What makes a better minibinder for a DUF3276 family protein? Questions and answers, change by change

Target, a DUF3276 family protein from the Bacteroidota/Chlorobiota group: MNDDYKDDKGHWDEVQPRRNKESRYRDEVFSKRVRAGRRTYFFDVKTTRSGEDYFIVITESKRVGDHHEKHKIFVYKEDFAKFIKGLYAAMEHVRTERLPDYEFYGYPTLESPPRDDDQ
Starting binder, a minibinder: ETKEEIERKIDQIIVLLEDGLEDPGNLAEQFEEVLETSDDYGEVLEEILKGFLEALRESIKNSKNEQQKQILLVSFIEQFKEALEKELDSQ

The predicted pose of the binder on its target:
């Protein structure tokens, strides 16, 4: 898919000819951008070099003057559950123990909380 | 260090190099970060990486404009992937 260098030009999965920003890297499988003030978080799915596997790159991009400082975390598929549960546990601590009166808009519910304090 | 762990470090290096195309002014810092972690890749991988990064730095210094830098970076990333693939297959 791709791509700009099609010999016979039979298709457009490289899509429209308006490729003003030509990328020669593997096409991005998925990218979610989350704006948070002067920071933007990107959640990108990348393929491995073999093309047969996938991992997530989380990027924090902070604008500093005329350029951006970026920091990346790489999350592999066997760690998806561990990573999100760890992050959610830290968020739950803040929400329930430290800032119980703060309204966390759009706060997600992971499936795990069936029970402790209600019962 | 297993082959799977080496492959993942290579994938991470490729992500960092591709990100440098969006901000070429940070390439020197990215080179230093990659080199700082090279001991974890083994001696052969370290030599390949240093060789490509040095060649890339020279090509970027000699480039005429930003478009030429992008072409050079993409070409070097592809050659780097190919060289790593050959080295990993020969082990």

Every structure and every binding outcome described here is a computer prediction; nothing was measured in the laboratory.

The starting binder is the first working design, and each candidate is compared with the working design of its moment. What happens when Glu7Ile/Leu88Gly is made? Glu7, on the binder's first helix, forms a salt bridge with the target's Arg49, while Leu88, on the fourth helix, only grazes that same arginine. The candidate is predicted to be harmful, so the working design stays. The model cannot place this variant reliably, so its new contacts are unknown. A likely reason is charge: isoleucine cannot replace the salt bridge to Arg49. Since Leu88 changes too, the blame cannot be assigned to one position.

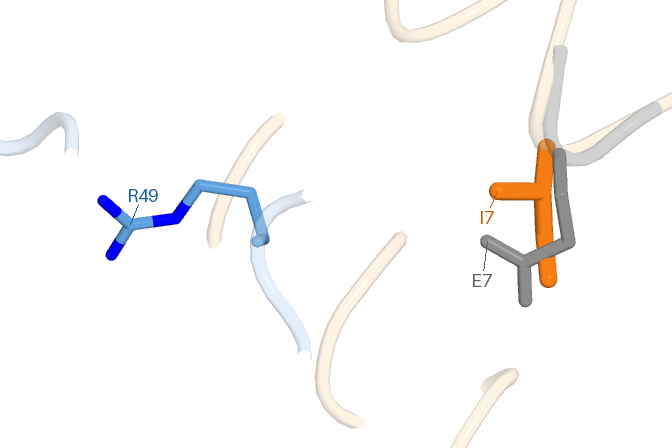
Close-up of Glu7Ile, with the old side chain in gray, the new one in orange and the target's Arg49 in blue. Here and below, any dashes link polar atoms that lie close in one sampled model; only those that persist from model to model count as bonds in the text.

How does the working design respond to Asp19Ala/Leu21Phe? Both residues lie on the first helix. Asp19 forms salt bridges with the target's Lys70 and Lys72 and rests against Lys72; Leu21 has no lasting contact with the target. This candidate is a poorer predicted binder and is not carried forward. Again the variant has no trustworthy placement. Alanine carries no charge, so the loss of a negative partner for two lysines probably contributes, though the share owed to Phe21 is unknown.

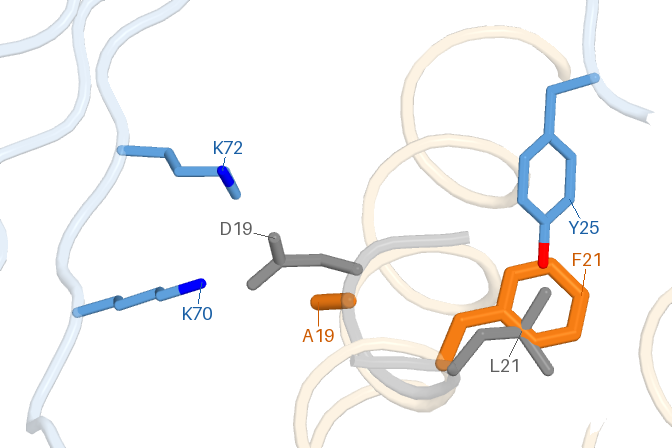
Close-up of Asp19Ala/Leu21Phe, the variant laid onto the earlier design's pose, with target residues Tyr25, Lys70 and Lys72 drawn.

Next comes Val15Ile/Glu18Met, also on the first helix. Val15 sits among the target's Phe55, Val57, Lys72 and Phe74, and Glu18 lies against the target's Tyr25. Is a bulkier residue at 15, or a neutral one at 18, an advantage? The pair is predicted to be harmless but no improvement, so the working design is unchanged. Ile15 keeps Phe55, Lys72 and Phe74 but loses Val57, and Met18 stays against Tyr25. The binder shifts, and its Asp19 gives up the salt bridge to Lys70. The near-tie may reflect how similar isoleucine is to valine: both are greasy side chains in a largely greasy spot.

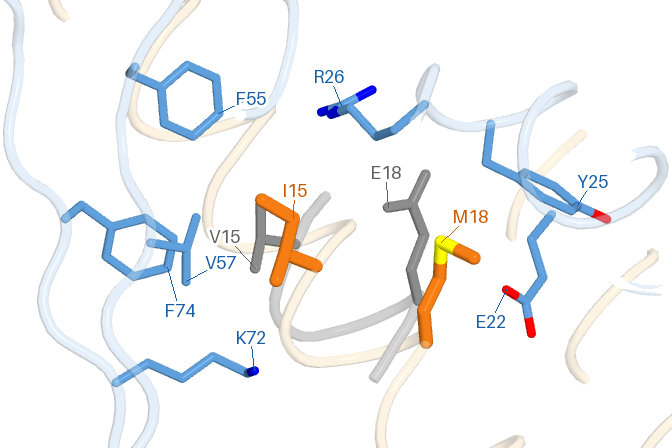
Close-up of Val15Ile/Glu18Met, with target residues Glu22, Tyr25, Arg26, Phe55, Val57, Lys72 and Phe74 drawn.

What about Ile71Lys/Val74Ile on the fourth helix? Ile71 makes no lasting contact with the target, while Val74 leans on the target's Tyr25. The modelled interface neither improves nor deteriorates to any real degree, and the working design remains. The pose moves somewhat, yet Ile74 still meets Tyr25 and Lys71 still touches nothing on the target. Trading one aliphatic side chain for another at 74 plausibly changes little.

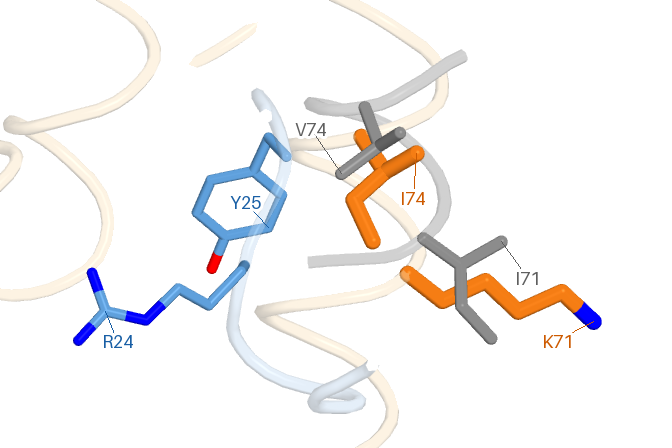
Close-up of Val74Ile/Ile71Lys, with target residues Arg24 and Tyr25 drawn.

Can a large aromatic residue do more at that position? The candidate is Val74Trp/Leu84Tyr, both on the fourth helix; Val74 touches the target's Tyr25, and Leu84 has no settled contact with the target. It is expected to bind about as well as the working design, which therefore stays. Trp74 now lies against the target's Arg19 instead of Tyr25, the pose shifts, and Tyr84 makes no lasting contact. One contact seems to have been exchanged for another, which would fit the lack of change.

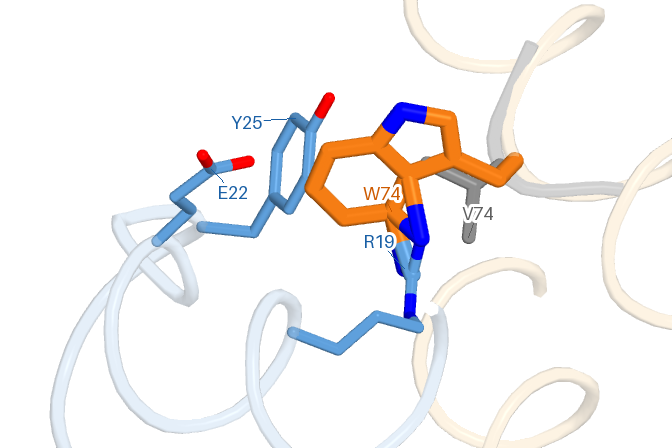
Close-up of Val74Trp, the old binder laid onto the new pose, with target residues Arg19, Glu22 and Tyr25 drawn.

Now consider Leu17Val/Glu78Lys. Leu17, on the first helix, has no lasting contact with the target, and Glu78, on the fourth, only brushes the target's Arg24. Should changes in such quiet places matter? This candidate is a far better predicted binder, and it becomes the working design. Neither Val17 nor Lys78 settles against the target. The new contacts appear in the loop after the first helix: the backbone of Asp23 hydrogen-bonds to the target's Lys70, while Asn26 rests on Glu69 and its side chain hydrogen-bonds to the backbone of Lys70. How the two changes lead to this is not explained by the contacts, and neither can be credited alone.

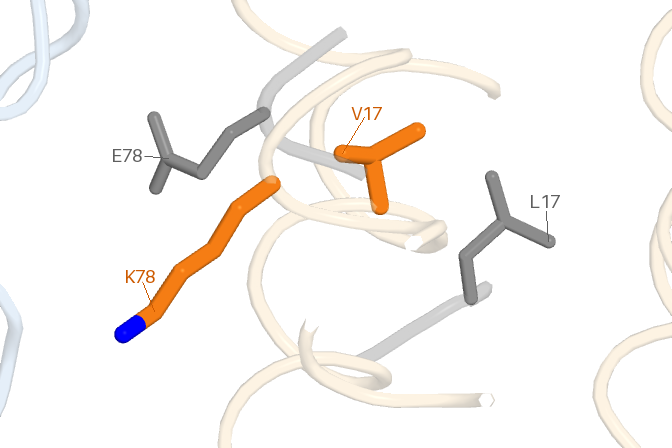
Close-up of Glu78Lys/Leu17Val, the old binder laid onto the new pose, with no target residue close enough to be drawn.

In the new working design, Glu4 on the first helix sits near the target's Glu78, two negative charges side by side, and Glu85 on the fourth helix has no lasting contact. Does Glu4Leu/Glu85Asn help by removing the clash of charges? No: the candidate is expected to be a weaker binder, and the working design holds its place. Leu4 touches nothing on the target. Asn85 does gain a hydrogen bond and packing with Arg49, and the binder's Asp89 adds a salt bridge to that arginine, but the pose shifts and the loop contacts of Asp23 and Asn26 with Lys70 and Glu69 vanish. That loss may outweigh what is gained around Arg49.

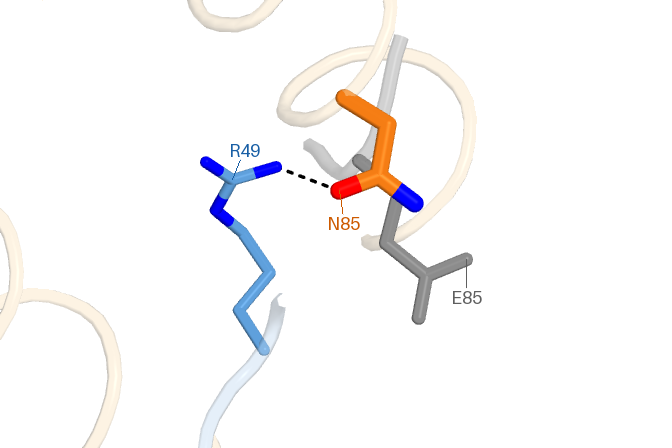
Close-up of Glu85Asn, the old binder laid onto the new pose, with the target's Arg49 drawn.

What if Arg8Glu/Asp11Gly is made on the first helix? Arg8 lies over the target's Tyr76 and forms a salt bridge with its Glu78. Asp11 sits against Thr48 and Phe55, and its side chain hydrogen-bonds to the backbone of Arg49. The modelled interface deteriorates badly, and the candidate is dropped. No dependable placement emerges. Glu8 would meet the target's Glu78 with the same charge, a probable part of the problem, while Gly11 has no side chain to replace aspartate's contacts; the two effects cannot be separated.

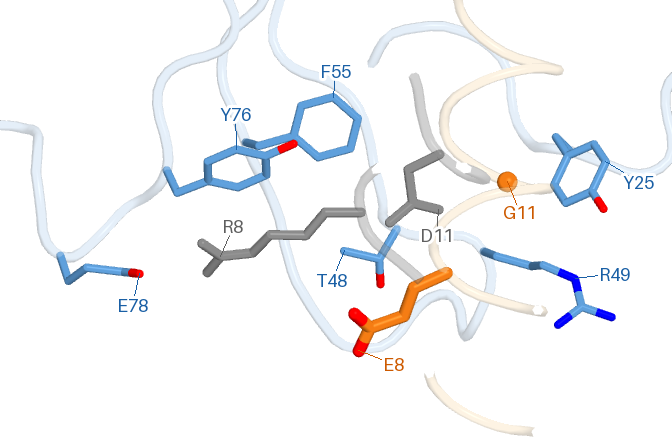
Close-up of Asp11Gly/Arg8Glu, the variant laid onto the earlier design's pose, with target residues Tyr25, Thr48, Arg49, Phe55, Tyr76 and Glu78 drawn.

Position 19 returns in Asp19Tyr/Glu85Leu. Asp19 still holds its salt bridges with the target's Lys70 and Lys72, and Glu85 still has no lasting contact. Could an aromatic ring over the lysines serve instead of a charge? The prediction is strongly unfavorable, and the working design stays. The model offers no reliable view of either new side chain. As with alanine earlier, the replacement at 19 lacks the negative charge that pairs with the two lysines, though Leu85 may also contribute.

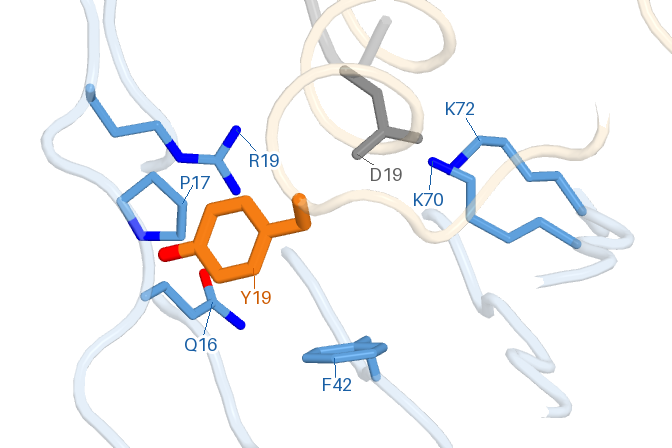
Close-up of Asp19Tyr, the variant laid onto the earlier design's pose, with target residues Gln16, Pro17, Arg19, Phe42, Lys70 and Lys72 drawn.

How much can depend on Ile14Leu/Glu85Arg? Ile14, on the first helix, rests on the target's Tyr25; Glu85 has no lasting contact. The first change looks mild, yet the pair is predicted to be very harmful and goes no further. Its pose is too uncertain to read. One possibility is that Arg85 brings a positive charge toward the target's Arg49, but the contacts do not settle the matter, and Leu14 cannot be cleared.

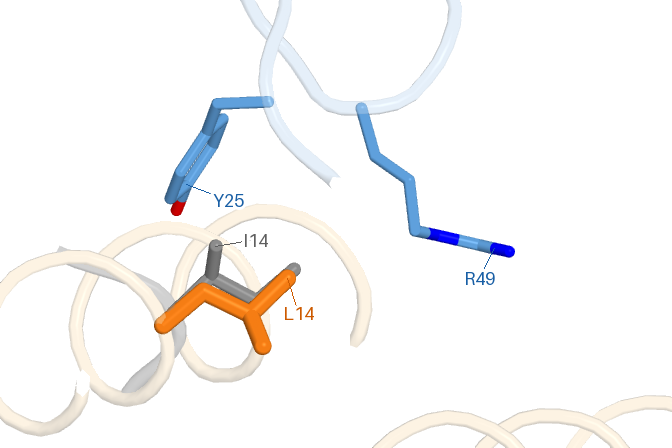
Close-up of Ile14Leu, with target residues Tyr25 and Arg49 drawn.

Is there room for improvement with Ile10Met/Lys81Met? Ile10, on the first helix, has only a fleeting contact with the target's Arg49, and Lys81, on the fourth, has none that lasts. This candidate is a better predicted binder and becomes the working design. Met10 now lies firmly against Arg49, whereas Met81 still makes no lasting contact. Methionine's longer, flexible side chain may cover the arginine more fully, but no variant tests either change alone.

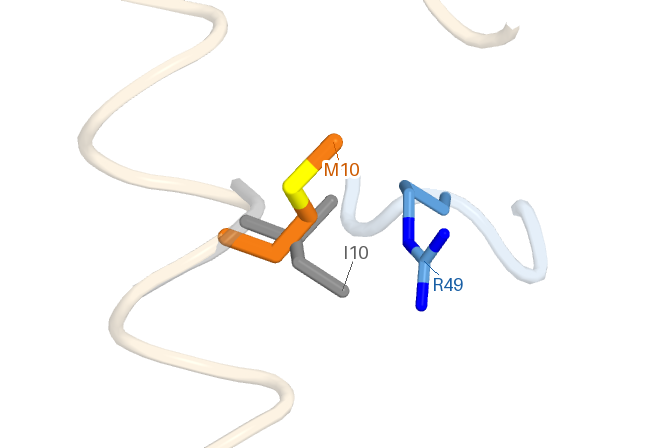
Close-up of Ile10Met, with the target's Arg49 drawn.

What does Asp11Thr/Leu16Lys do to the first helix? Asp11 touches the target's Thr48 and Phe55 and bonds through its side chain to the backbone of Arg49; Leu16 covers the target's Lys72. The candidate is expected to be a much weaker binder, and the working design is kept. Its contacts cannot be read with confidence. Lys16 would put a positive charge near the positive Lys72, a plausible source of harm, while the cost of Thr11 remains unresolved.

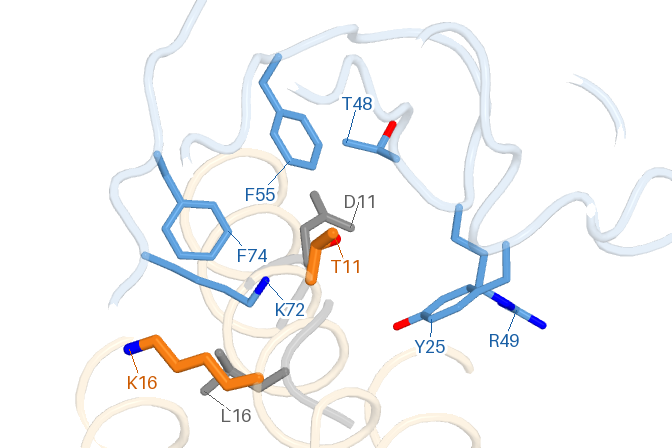
Close-up of Asp11Thr/Leu16Lys, with target residues Tyr25, Thr48, Arg49, Phe55, Lys72 and Phe74 drawn.

Then there is Glu22Asn/Gly25Ala, near the end of the first helix and in the loop beyond it. The binder's Glu22 has slight contact with the target's Asn20 and Glu22, and Gly25 has slight contact with the target's His68. Are these positions free to vary? Together, the changes are predicted to be severely harmful, and they are not kept. Neither new residue holds a contact with the target. The pose shifts: Ile14 meets Tyr25 and the binder's Glu33 hydrogen-bonds to His71, but Glu18 loses its salt bridge to Arg26, and Asp23 loses its hydrogen bonds to His68 and Lys70. The lost polar and charged contacts are a likely reason.

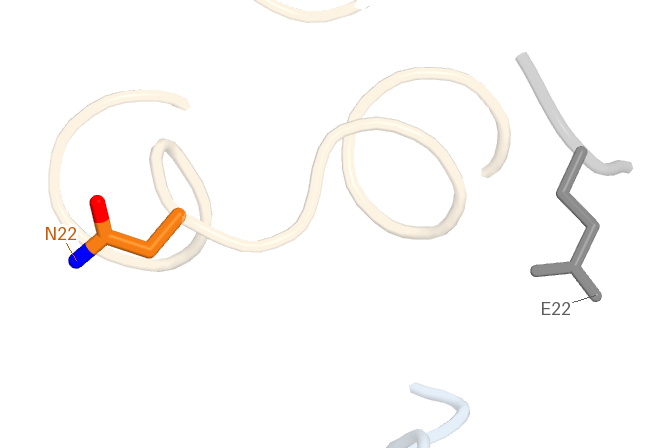
Close-up of Glu22Asn, the old binder laid onto the new pose, with no target residue close enough to be drawn.

Do longer polar side chains work in Gln12Arg/Asn26Gln? Gln12, on the first helix, rests on the target's Phe74 and hydrogen-bonds to Tyr76. Asn26, in the loop, touches Glu69 and uses its side chain to bond to the backbone of Lys70. The modelled interface is far poorer, so the working design survives. The placement of both new side chains is uncertain. Each is longer than the one it replaces and may not fit the same contacts, but the pair does not show which matters more.

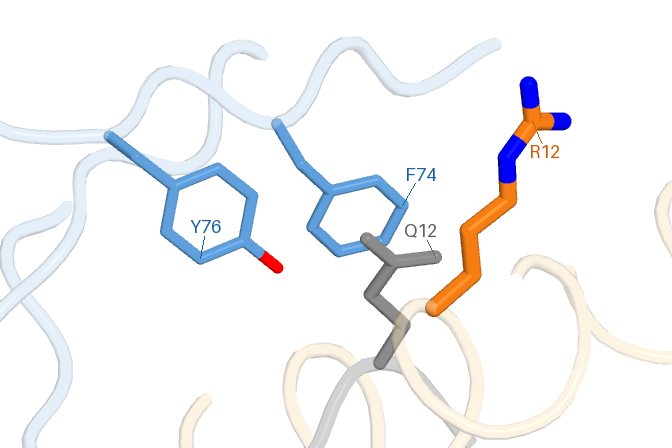
Close-up of Gln12Arg, the variant laid onto the earlier design's pose, with target residues Phe74 and Tyr76 drawn.

What does Ile13Val/Ile14Glu bring? Both positions are on the first helix. Ile13 makes no lasting contact with the target, and in the current pose Ile14 lies against Arg49. The candidate is expected to be a stronger binder, and it replaces the working design. Glu14 forms salt bridges with the target's Arg26 and Arg49 and touches Pro17; Val13 stays out of contact. The pose shifts, so that Asp11 also touches Arg49, and Asp23 trades its contacts with Lys70 for a side-chain hydrogen bond to the backbone of His68. A negative charge between two arginines is a reasonable explanation, although Val13 arrives with it.

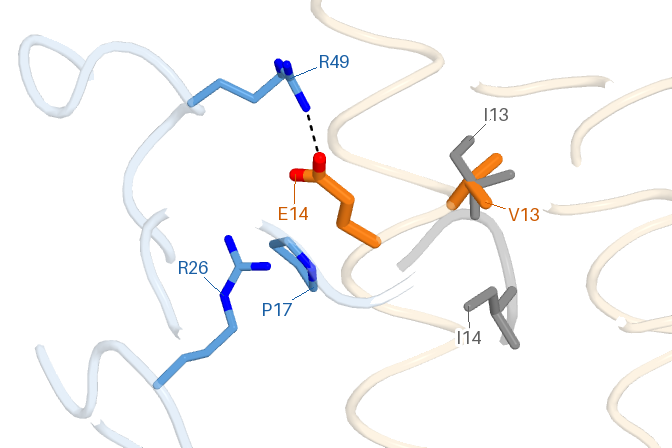
Close-up of Ile14Glu/Ile13Val, the old binder laid onto the new pose, with target residues Pro17, Arg26 and Arg49 drawn.

If negative charge is useful here, is its exact reach important? Consider Glu18Asp/Ser75Ala. Glu18, on the first helix, lies against the target's Tyr25 and Arg26 and forms a salt bridge with Arg26; Ser75, on the fourth, has no lasting contact. The candidate is a far poorer predicted binder, and the working design stands. Asp18 loses all lasting contact with the target, and Ala75 gains none. The pose shifts, with Asp23 regaining Lys70 but losing the backbone of His68, and the binder's Val34 reaching Phe74. Aspartate keeps the charge but is shorter, so it probably falls short of Arg26.

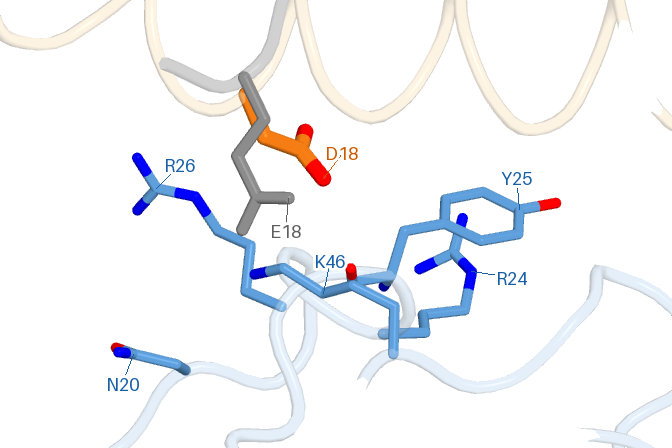
Close-up of Glu18Asp, with target residues Asn20, Arg24, Tyr25, Arg26 and Lys46 drawn.

The best design overall is therefore the one that gained Ile13Val/Ile14Glu, on top of Leu17Val/Glu78Lys and Ile10Met/Lys81Met. It is predicted to bind far better than the starting binder, and its modelled interface is confident.

Best design: ETKEEIERKMDQVEVLVEDGLEDPGNLAEQFEEVLETSDDYGEVLEEILKGFLEALRESIKNSKNEQQKQILLVSFIKQFMEALEKELDSQ

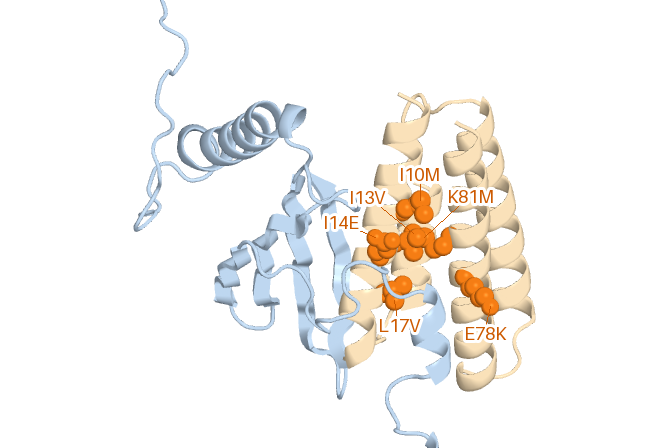
The whole final complex, with the target in pale blue, the binder in pale orange and the side chains that differ from the start shown as orange spheres.

What, then, does this target want from a binder? The predictions favor a first helix that carries most of the interface and matches the target's many positive charges. Negative side chains suit position 19, facing Lys70 and Lys72, where both alanine and tyrosine come with losses, and position 14, facing Arg26 and Arg49. Glutamate at 7 also seems worth keeping for Arg49. At 18, glutamate's length appears to matter once it reaches Arg26, although methionine was harmless in the starting design. Arginine suits position 8, opposite the target's Glu78. Aspartate at 11 and glutamine at 12 are best retained for their polar contacts.

Greasy side chains belong at 15, where valine and isoleucine look equivalent, and at 16, over Lys72; methionine at 10 appears to suit Arg49. In the loop, Asp23 and Asn26 supply polar contacts to the strand around His68 to Lys70, and candidates that lose or alter them tend to fare worse. Position 74 tolerates valine, isoleucine or tryptophan in the starting design.

The predictions advise against positive charge at 16, negative charge at 8 and the loss of negative charge at 19. They also urge caution at 85, where asparagine, leucine and arginine all appear in poorer candidates, and at 22 and 25, despite their slight contacts. Because every candidate carries two changes, these lessons are strongest where the contacts and repeated changes agree, and weaker elsewhere. The large gain with Leu17Val/Glu78Lys is a reminder that residues away from the target can matter for reasons the contacts do not reveal.